# Nanobody variants against a periplasmic or secreted lipoprotein

The target, a periplasmic or secreted lipoprotein: MSELPPIAGRQVVKALGKIGYELDRQRGSHIILRQKAYPYRRITIPDHREVAKGTLRSIIRQAGLTMAEFKTLL

The starting nanobody, numbered sequentially along its chain: EVQLVESGGGLVQPGRSLTLSCAASGFTLSSSTTGWYRQAPGKQRELVAAIAFSNTNYADSVKGRFTISRDNAKNSIYLQMNSLRPEDTALYYCAAISFANGNERYWGQGTQVTVSS

Predicted complex (target, then binder):
Amino acid sequence: MSELPPIAGRQVVKALGKIGYELDRQRGSHIILRQKAYPYRRITIPDHREVAKGTLRSIIRQAGLTMAEFKTLL
Amino acid sequence: EVQLVESGGGLVQPGRSLTLSCAASGFTLSSSTTGWYRQAPGKQRELVAAIAFSNTNYADSVKGRFTISRDNAKNSIYLQMNSLRPEDTALYYCAAISFANGNERYWGQGTQVTVSS
Repeated sequence: MSELPPIAGRQVVKALGKIGYELDRQRGSHIILRQKAYPYRRITIPDHREVAKGTLRSIIRQAGLTMAEFKTLL
Repeated sequence: EVQLVESGGGLVQPGRSLTLSCAASGFTLSSSTTGWYRQAPGKQRELVAAIAFSNTNYADSVKGRFTISRDNAKNSIYLQMNSLRPEDTALYYCAAISFANGNERYWGQGTQVTVSS
């Protein structure tokens, strides 16, 4: 597993925005993104200064990306 | 119809170089995250290099030896492989996620690279 730098939830939001996710809503410390086109996936991002590594891996998997592909979006 | 077609594999001696090519049709690589993966016998498929926009990412085992590049006019990506080692022997696959196609993943059929004395 390649080492990840610390990544804030808002950096994840910005990265996924490049591939068609947009803000659906925020519920407290959780940002909900929705894909603009089919298949309209929803992904929840913790609005933390550093997203836990396990949570980050789960988010990347839900987006259908490998870690290395996600890094190209940062 | 989406296609990814790899070429450039072969048998080479350790220390030599190869360039792999991947031509895409049915979607645009400039609106994609794309890259090279490899699978050696008995091992799981692993990332080698990825590119999207102006950003690249490499597996630690190939940093400094391999370079990924993209030619948007030819809708193609390349992998320049220098200082090849026997451990680089694998079937190399081109893969892409098209941002325009709901982030669907596509794979090529692969090109064999064999590094042997």

All structures and outcomes below were predicted by computer rather than measured.

1. The first mutant carried p.Asn57Asp in CDR2. The starting nanobody, its parent, had no reliable placement on the target, so Asn57 had no assignable contacts. In this binder, the swap did not appreciably alter predicted binding, and it was not kept. Asp57 lay against target Ala68 and Lys71 and formed a salt bridge with the lysine, apparently too little to help alone.

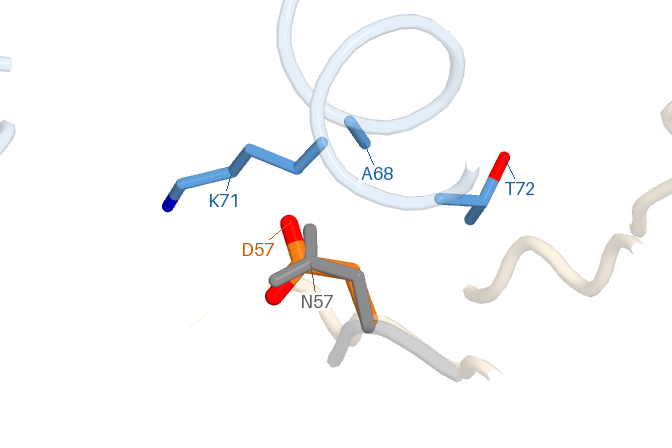
The p.Asn57Asp swap, with the old side chain gray, the new one orange, and target Ala68, Lys71 and Thr72 blue. These views use one predicted model apiece and draw its polar contacts as dashes; the description keeps to bonds found in a majority of the models.

2. The swap p.Phe99Glu replaced a CDR3 aromatic ring, its contacts likewise undefined, with an acid. In summary, it was a predicted setback. The mutant also lacked a dependable pose, so no contact could explain the result.

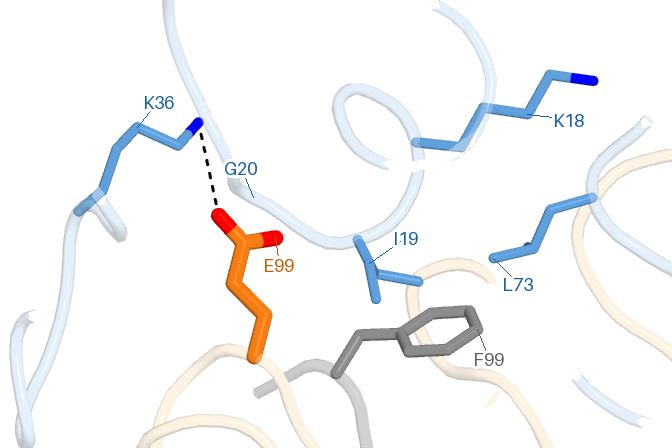
The p.Phe99Glu swap with target Lys18, Ile19 and Leu73.

3. In CDR1, p.Thr33Ile exchanged a hydroxyl for more hydrocarbon at another position without defined partners. The bottom line was greatly improved predicted binding, and this mutant became the parent. Ile33 rested against target Glu69 and Leu73, suggesting that a nonpolar side chain helped seat the nanobody on that helix.

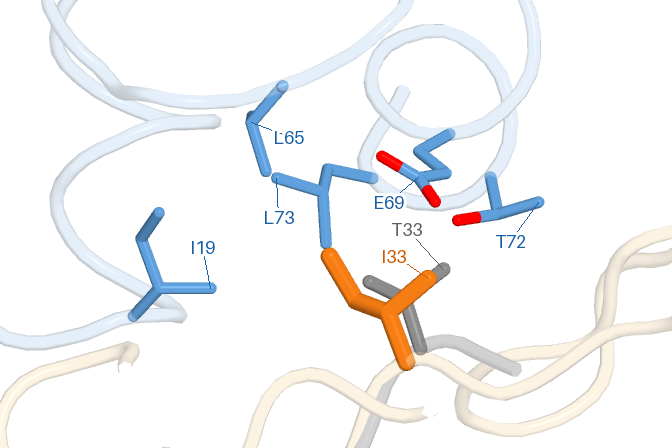
The p.Thr33Ile swap with target Leu65, Glu69 and Leu73.

4. Next, p.Ile33Val shortened the side chain that touched target Glu69 and Leu73. In this binder, valine reduced predicted binding. It kept the Glu69 contact but no longer reached Leu73. Since valine and threonine are similar in size, isoleucine's advantage probably depended on its length.

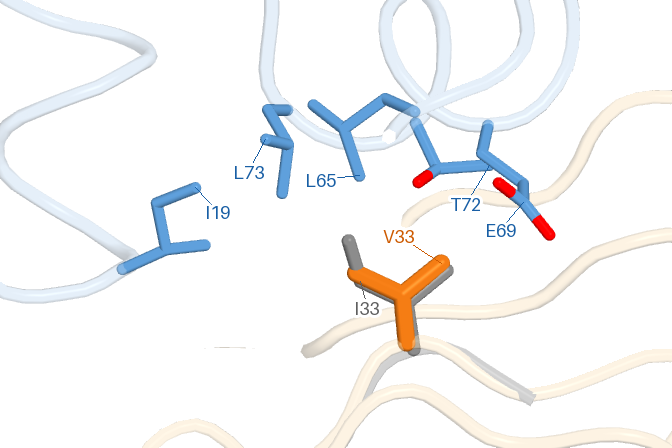
The p.Ile33Val swap with target Leu65, Glu69 and Leu73.

5. This mutant combined p.Thr28Ser/p.Thr34Ser/p.Ile51Met/p.Asn57Asp. Neither threonine had a consistent target partner, Ile51 grazed target Thr72, and Asn57 lay against target Ala68 and Lys71. The set amounted to a predicted improvement, and all four swaps entered the parent. Both serines lacked lasting contacts, Met51 still grazed Thr72, and Asp57 added a salt bridge to target Lys71. That bridge may have helped once Ile33 was present, but no swap was isolated in this background.

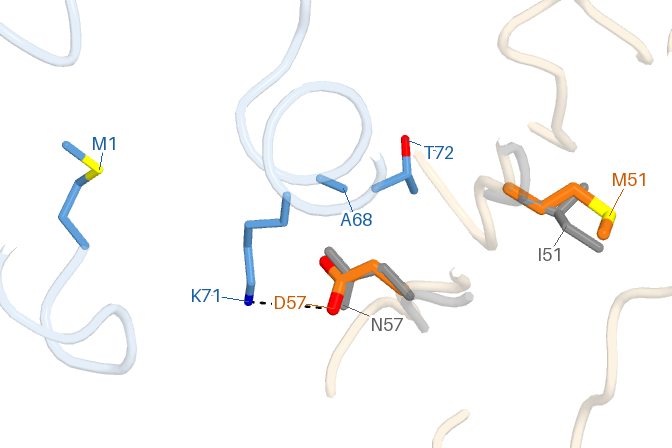
The p.Ile51Met/p.Asn57Asp swaps with target Ala68, Lys71 and Thr72.

6. The swap p.Ser98Pro altered a CDR3 residue with no persistent target contact. The upshot was much better predicted binding, making this the new parent. Pro98 did not engage the target either, but binder Ala52 gained packing against target Thr72 and binder Asn103 a hydrogen bond to target Gln35, while binder Phe53 left target Leu73. Proline restricts the backbone and may have held the loop in a favorable shape.

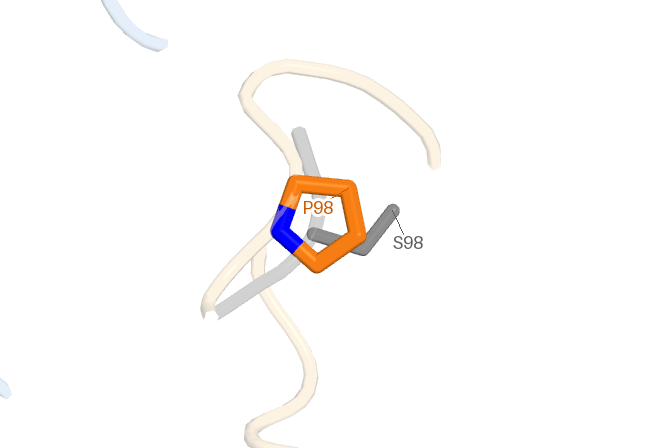
The p.Ser98Pro swap, with no target residue near enough to draw.

7. With p.Arg105Tyr, the change fell on a CDR3 arginine that formed a salt bridge with target Glu69 and a hydrogen bond to the backbone of target Gly64. In this binder, tyrosine sharply reduced predicted binding. No trustworthy pose remained, plausibly because a neutral ring could not replace the charge pair.

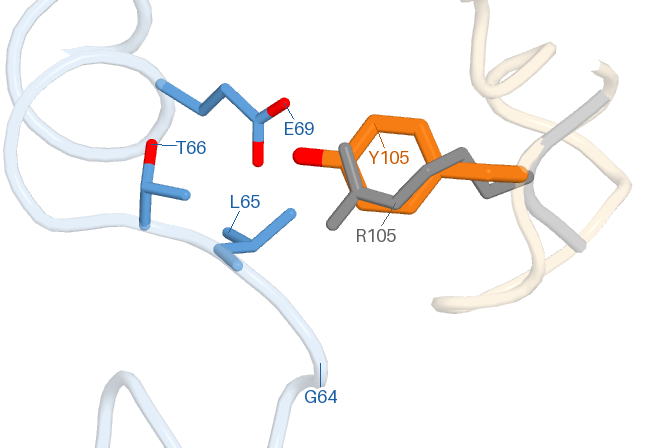
The p.Arg105Tyr swap laid onto the parent's pose, with target Gly64 and Glu69.

8. The swap p.Asn103Ser shortened a CDR3 residue that touched target Ile19 and hydrogen-bonded to its backbone and to target Gln35. In sum, it was a large predicted setback. Ser103 bonded to target Gln35, Arg41 and the Ala63 backbone, but lost Ile19, and the backbone of binder Gly102 lost its bonds to Gln35 and Arg41. The new bonds apparently could not make up for the old arrangement.

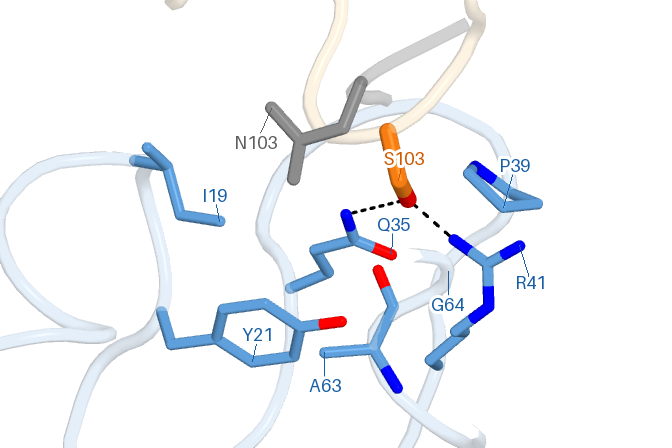
The p.Asn103Ser swap with target Ile19, Gln35, Arg41 and Ala63.

9. The next mutant was p.Ala50Leu/p.Asn55Asp/p.Asp57Met/p.Phe99Asp. In the parent, Ala50 touched target Ala68 and Glu69, Asn55 bonded to the target backbone at Thr72 and Leu74, Asp57 engaged target Ser2, Ala68 and Lys71, and Phe99 met target Ile19. The bottom line was far poorer predicted binding. The mutant could not be placed reliably. Crowding, a lost salt bridge or misplaced charges could each have contributed.

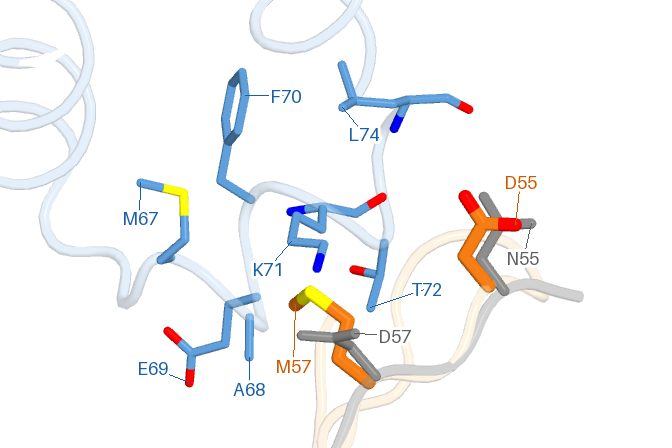
The p.Asn55Asp/p.Asp57Met swaps laid onto the parent's pose, with target Ala68, Lys71, Thr72 and Leu74.

10. The swap p.Phe99Arg put a positive charge in place of the ring resting on target Ile19. In this binder, it greatly weakened predicted binding. Arg99 still touched Ile19 and bonded to the target backbone at Gly17 and Lys18, while binder Ile33 also reached Ile19. These added contacts did not explain the decline, though stripping water from a charged group may have been costly.

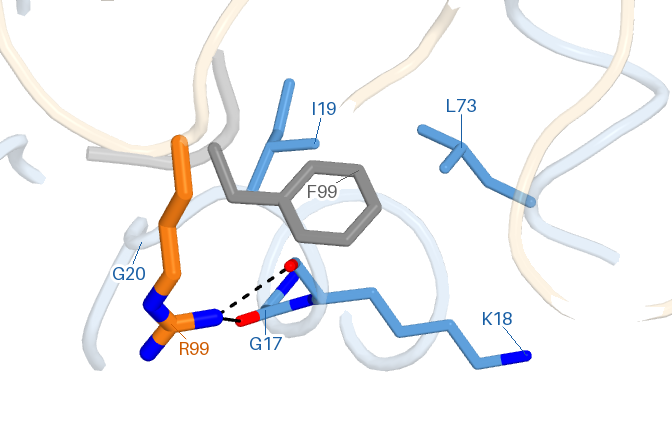
The p.Phe99Arg swap with target Gly17, Lys18 and Ile19.

11. In p.Arg105His, histidine replaced the arginine linking target Gly64 and Glu69. Overall, this was a major predicted setback. His105 made a hydrogen bond to Glu69 but neither the salt bridge nor the backbone bond, probably because histidine is shorter and mostly uncharged.

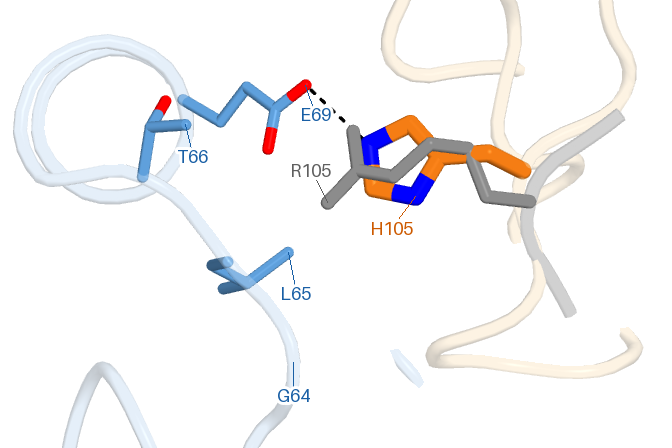
The p.Arg105His swap with target Gly64 and Glu69.

12. The swap p.Phe53Leu changed a CDR2 ring that leaned on target Lys18. The net result was poorer predicted binding. Leu53 only brushed the lysine, suggesting that a broad aromatic face covered its long side chain better.

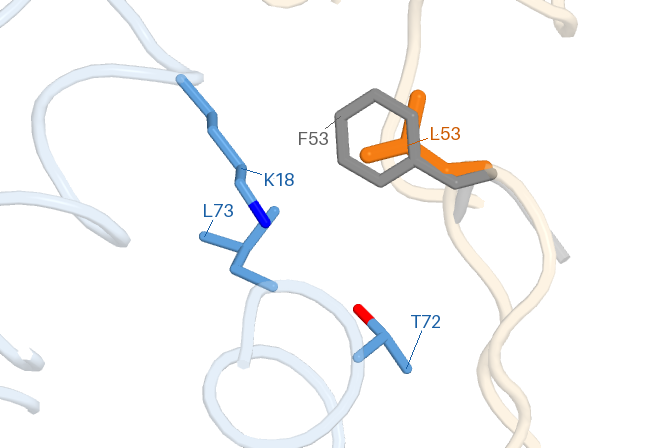
The p.Phe53Leu swap with target Lys18, Thr72 and Leu73.

13. The combination p.Asn55Phe/p.Asp57Ser/p.Phe99Gly/p.Asn103Glu altered residues whose target partners included Thr72, Lys71, Ile19 and Gln35, respectively. In this binder, the set severely reduced predicted binding. No credible pose emerged. Contacts in both CDR2 and CDR3 were probably disrupted, but the blame could not be assigned to one swap.

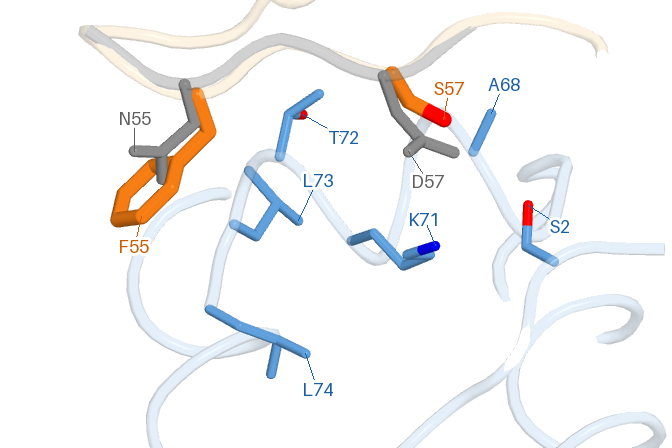
The p.Asn55Phe/p.Asp57Ser swaps laid onto the parent's pose, with target Ser2, Lys71, Thr72 and Leu74.

14. With p.Phe99Ile, a branched hydrocarbon replaced the ring beside target Ile19. In summary, it was a predicted setback. Ile99 preserved that contact, but binder Ala52 lost its packing against target Thr72. The decline was milder than with arginine, so nonpolar character seemed useful here, with the ring's shape adding something more.

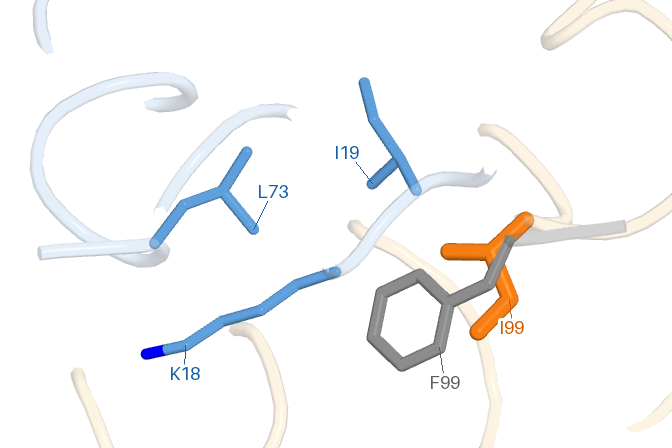
The p.Phe99Ile swap with target Lys18, Ile19 and Leu73.

15. The swap p.Ala52His enlarged a CDR2 residue that sat against target Thr72. The bottom line was much poorer predicted binding. His52 touched both Thr72 and target Leu73, but neighboring binder Phe53 lost target Lys18. The added bulk probably disturbed a close fit.

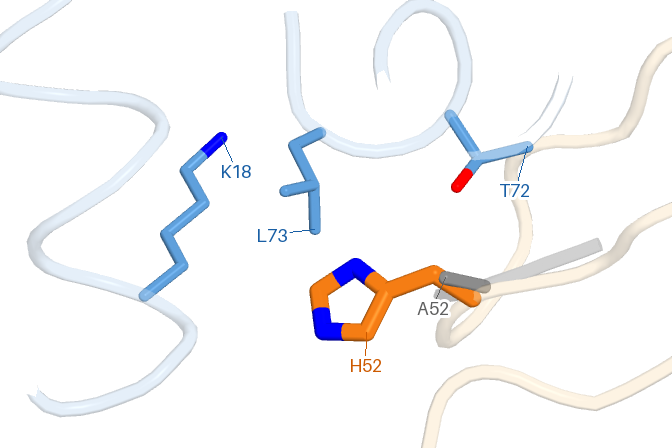
The p.Ala52His swap with target Lys18, Thr72 and Leu73.

16. Another mutant carried p.Ile33Lys/p.Asn55His/p.Thr56Gln/p.Ile97Lys. Ile33 had touched target Glu69 and Leu73, and Asn55 target Thr72 and Leu74, while Thr56 skimmed target Thr72 and Ile97 skimmed target Gly64, Leu65 and Glu69. In this binder, the swaps greatly lowered predicted binding. The pose changed: Lys33 met target Ile19, His55 engaged target Ile19, Tyr21, Gln35 and Ala63, Gln56 made only glancing contacts, and Lys97 had no stable partner. Charging two nonpolar positions may have displaced the nanobody, though the effects were not separated.

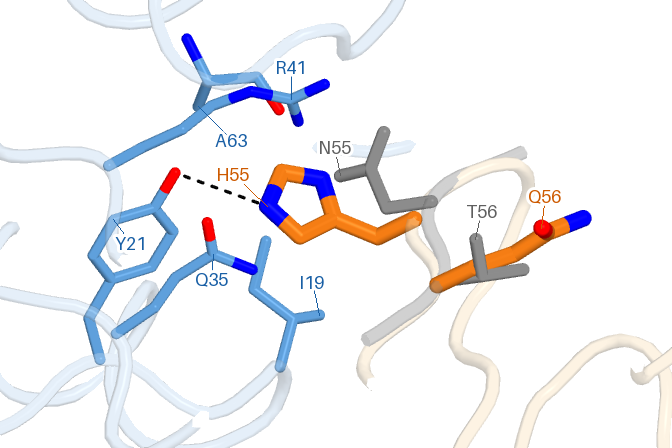
The p.Asn55His/p.Thr56Gln swaps, with the parent laid onto the mutant's pose beside target Ile19, Tyr21, Gln35 and Ala63.

17. The swap p.Arg105Asp reversed the charge of the residue that held target Glu69 and the Gly64 backbone. In short, it was a large predicted setback. The nanobody had no reliable placement, consistent with a lost salt bridge and repulsion between the two acids.

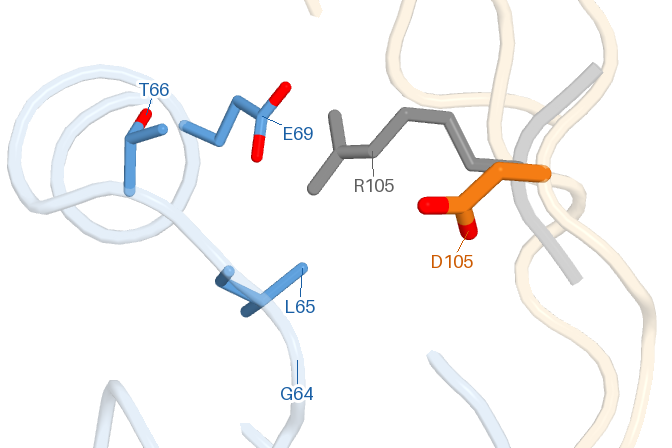
The p.Arg105Asp swap laid onto the parent's pose, with target Gly64 and Glu69.

18. In CDR3, p.Ile97Val trimmed a side chain in light contact with target Gly64, Leu65 and Glu69. On balance, predicted binding was essentially unaffected, and the parent was retained. Val97 still brushed Leu65 and Glu69, so the missing carbon probably contributed little.

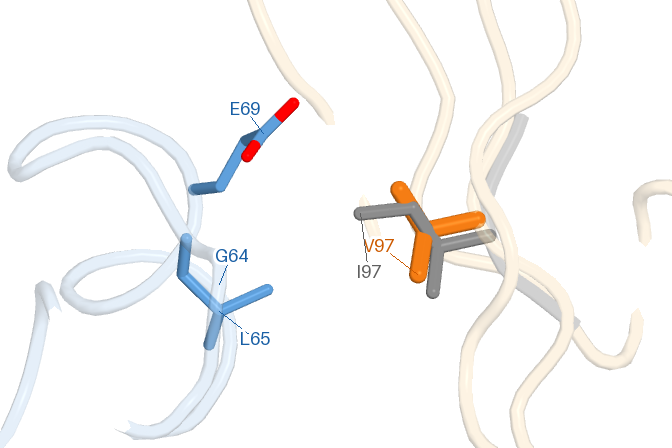
The p.Ile97Val swap with target Gly64, Leu65 and Glu69.

The best design was mutant 6, which carried p.Thr28Ser/p.Thr33Ile/p.Thr34Ser/p.Ile51Met/p.Asn57Asp/p.Ser98Pro. It had a confidently modelled interface and far better predicted binding than the start.

Its sequence: EVQLVESGGGLVQPGRSLTLSCAASGFSLSSSISGWYRQAPGKQRELVAAMAFSNTDYADSVKGRFTISRDNAKNSIYLQMNSLRPEDTALYYCAAIPFANGNERYWGQGTQVTVSS

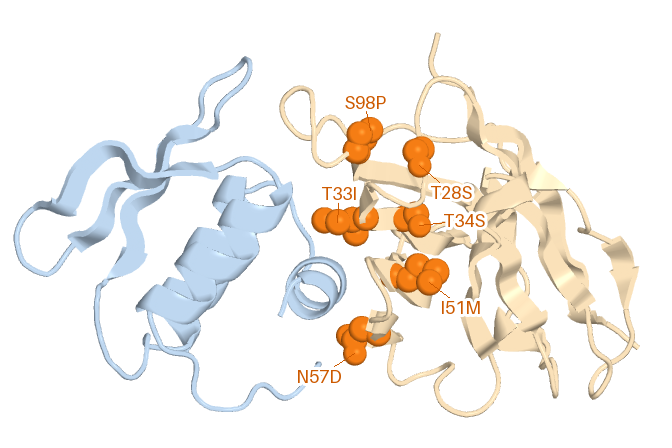
The whole final complex, with the target pale blue, the binder pale orange, and side chains that differ from the start as orange spheres.

Against this target, the predictions favored a binder that covered the helix from Ala68 to Leu73. That meant a nonpolar side chain with isoleucine's reach at binder position 33, a small residue at 52, and arginine at 105 to pair with target Glu69. Binder Tyr37, Leu47, Ala50, Asn55 and Asp57 also contacted this helix, although their individual value was not established. Near target Lys18, Ile19 and Gln35, the predictions preferred phenylalanines at binder positions 53 and 99 and asparagine at 103, with proline at 98 probably shaping CDR3. They disfavored shortening residue 33 or 103, adding bulk at 52, placing a charge at 99 and replacing Arg105, even when the substitute made new contacts.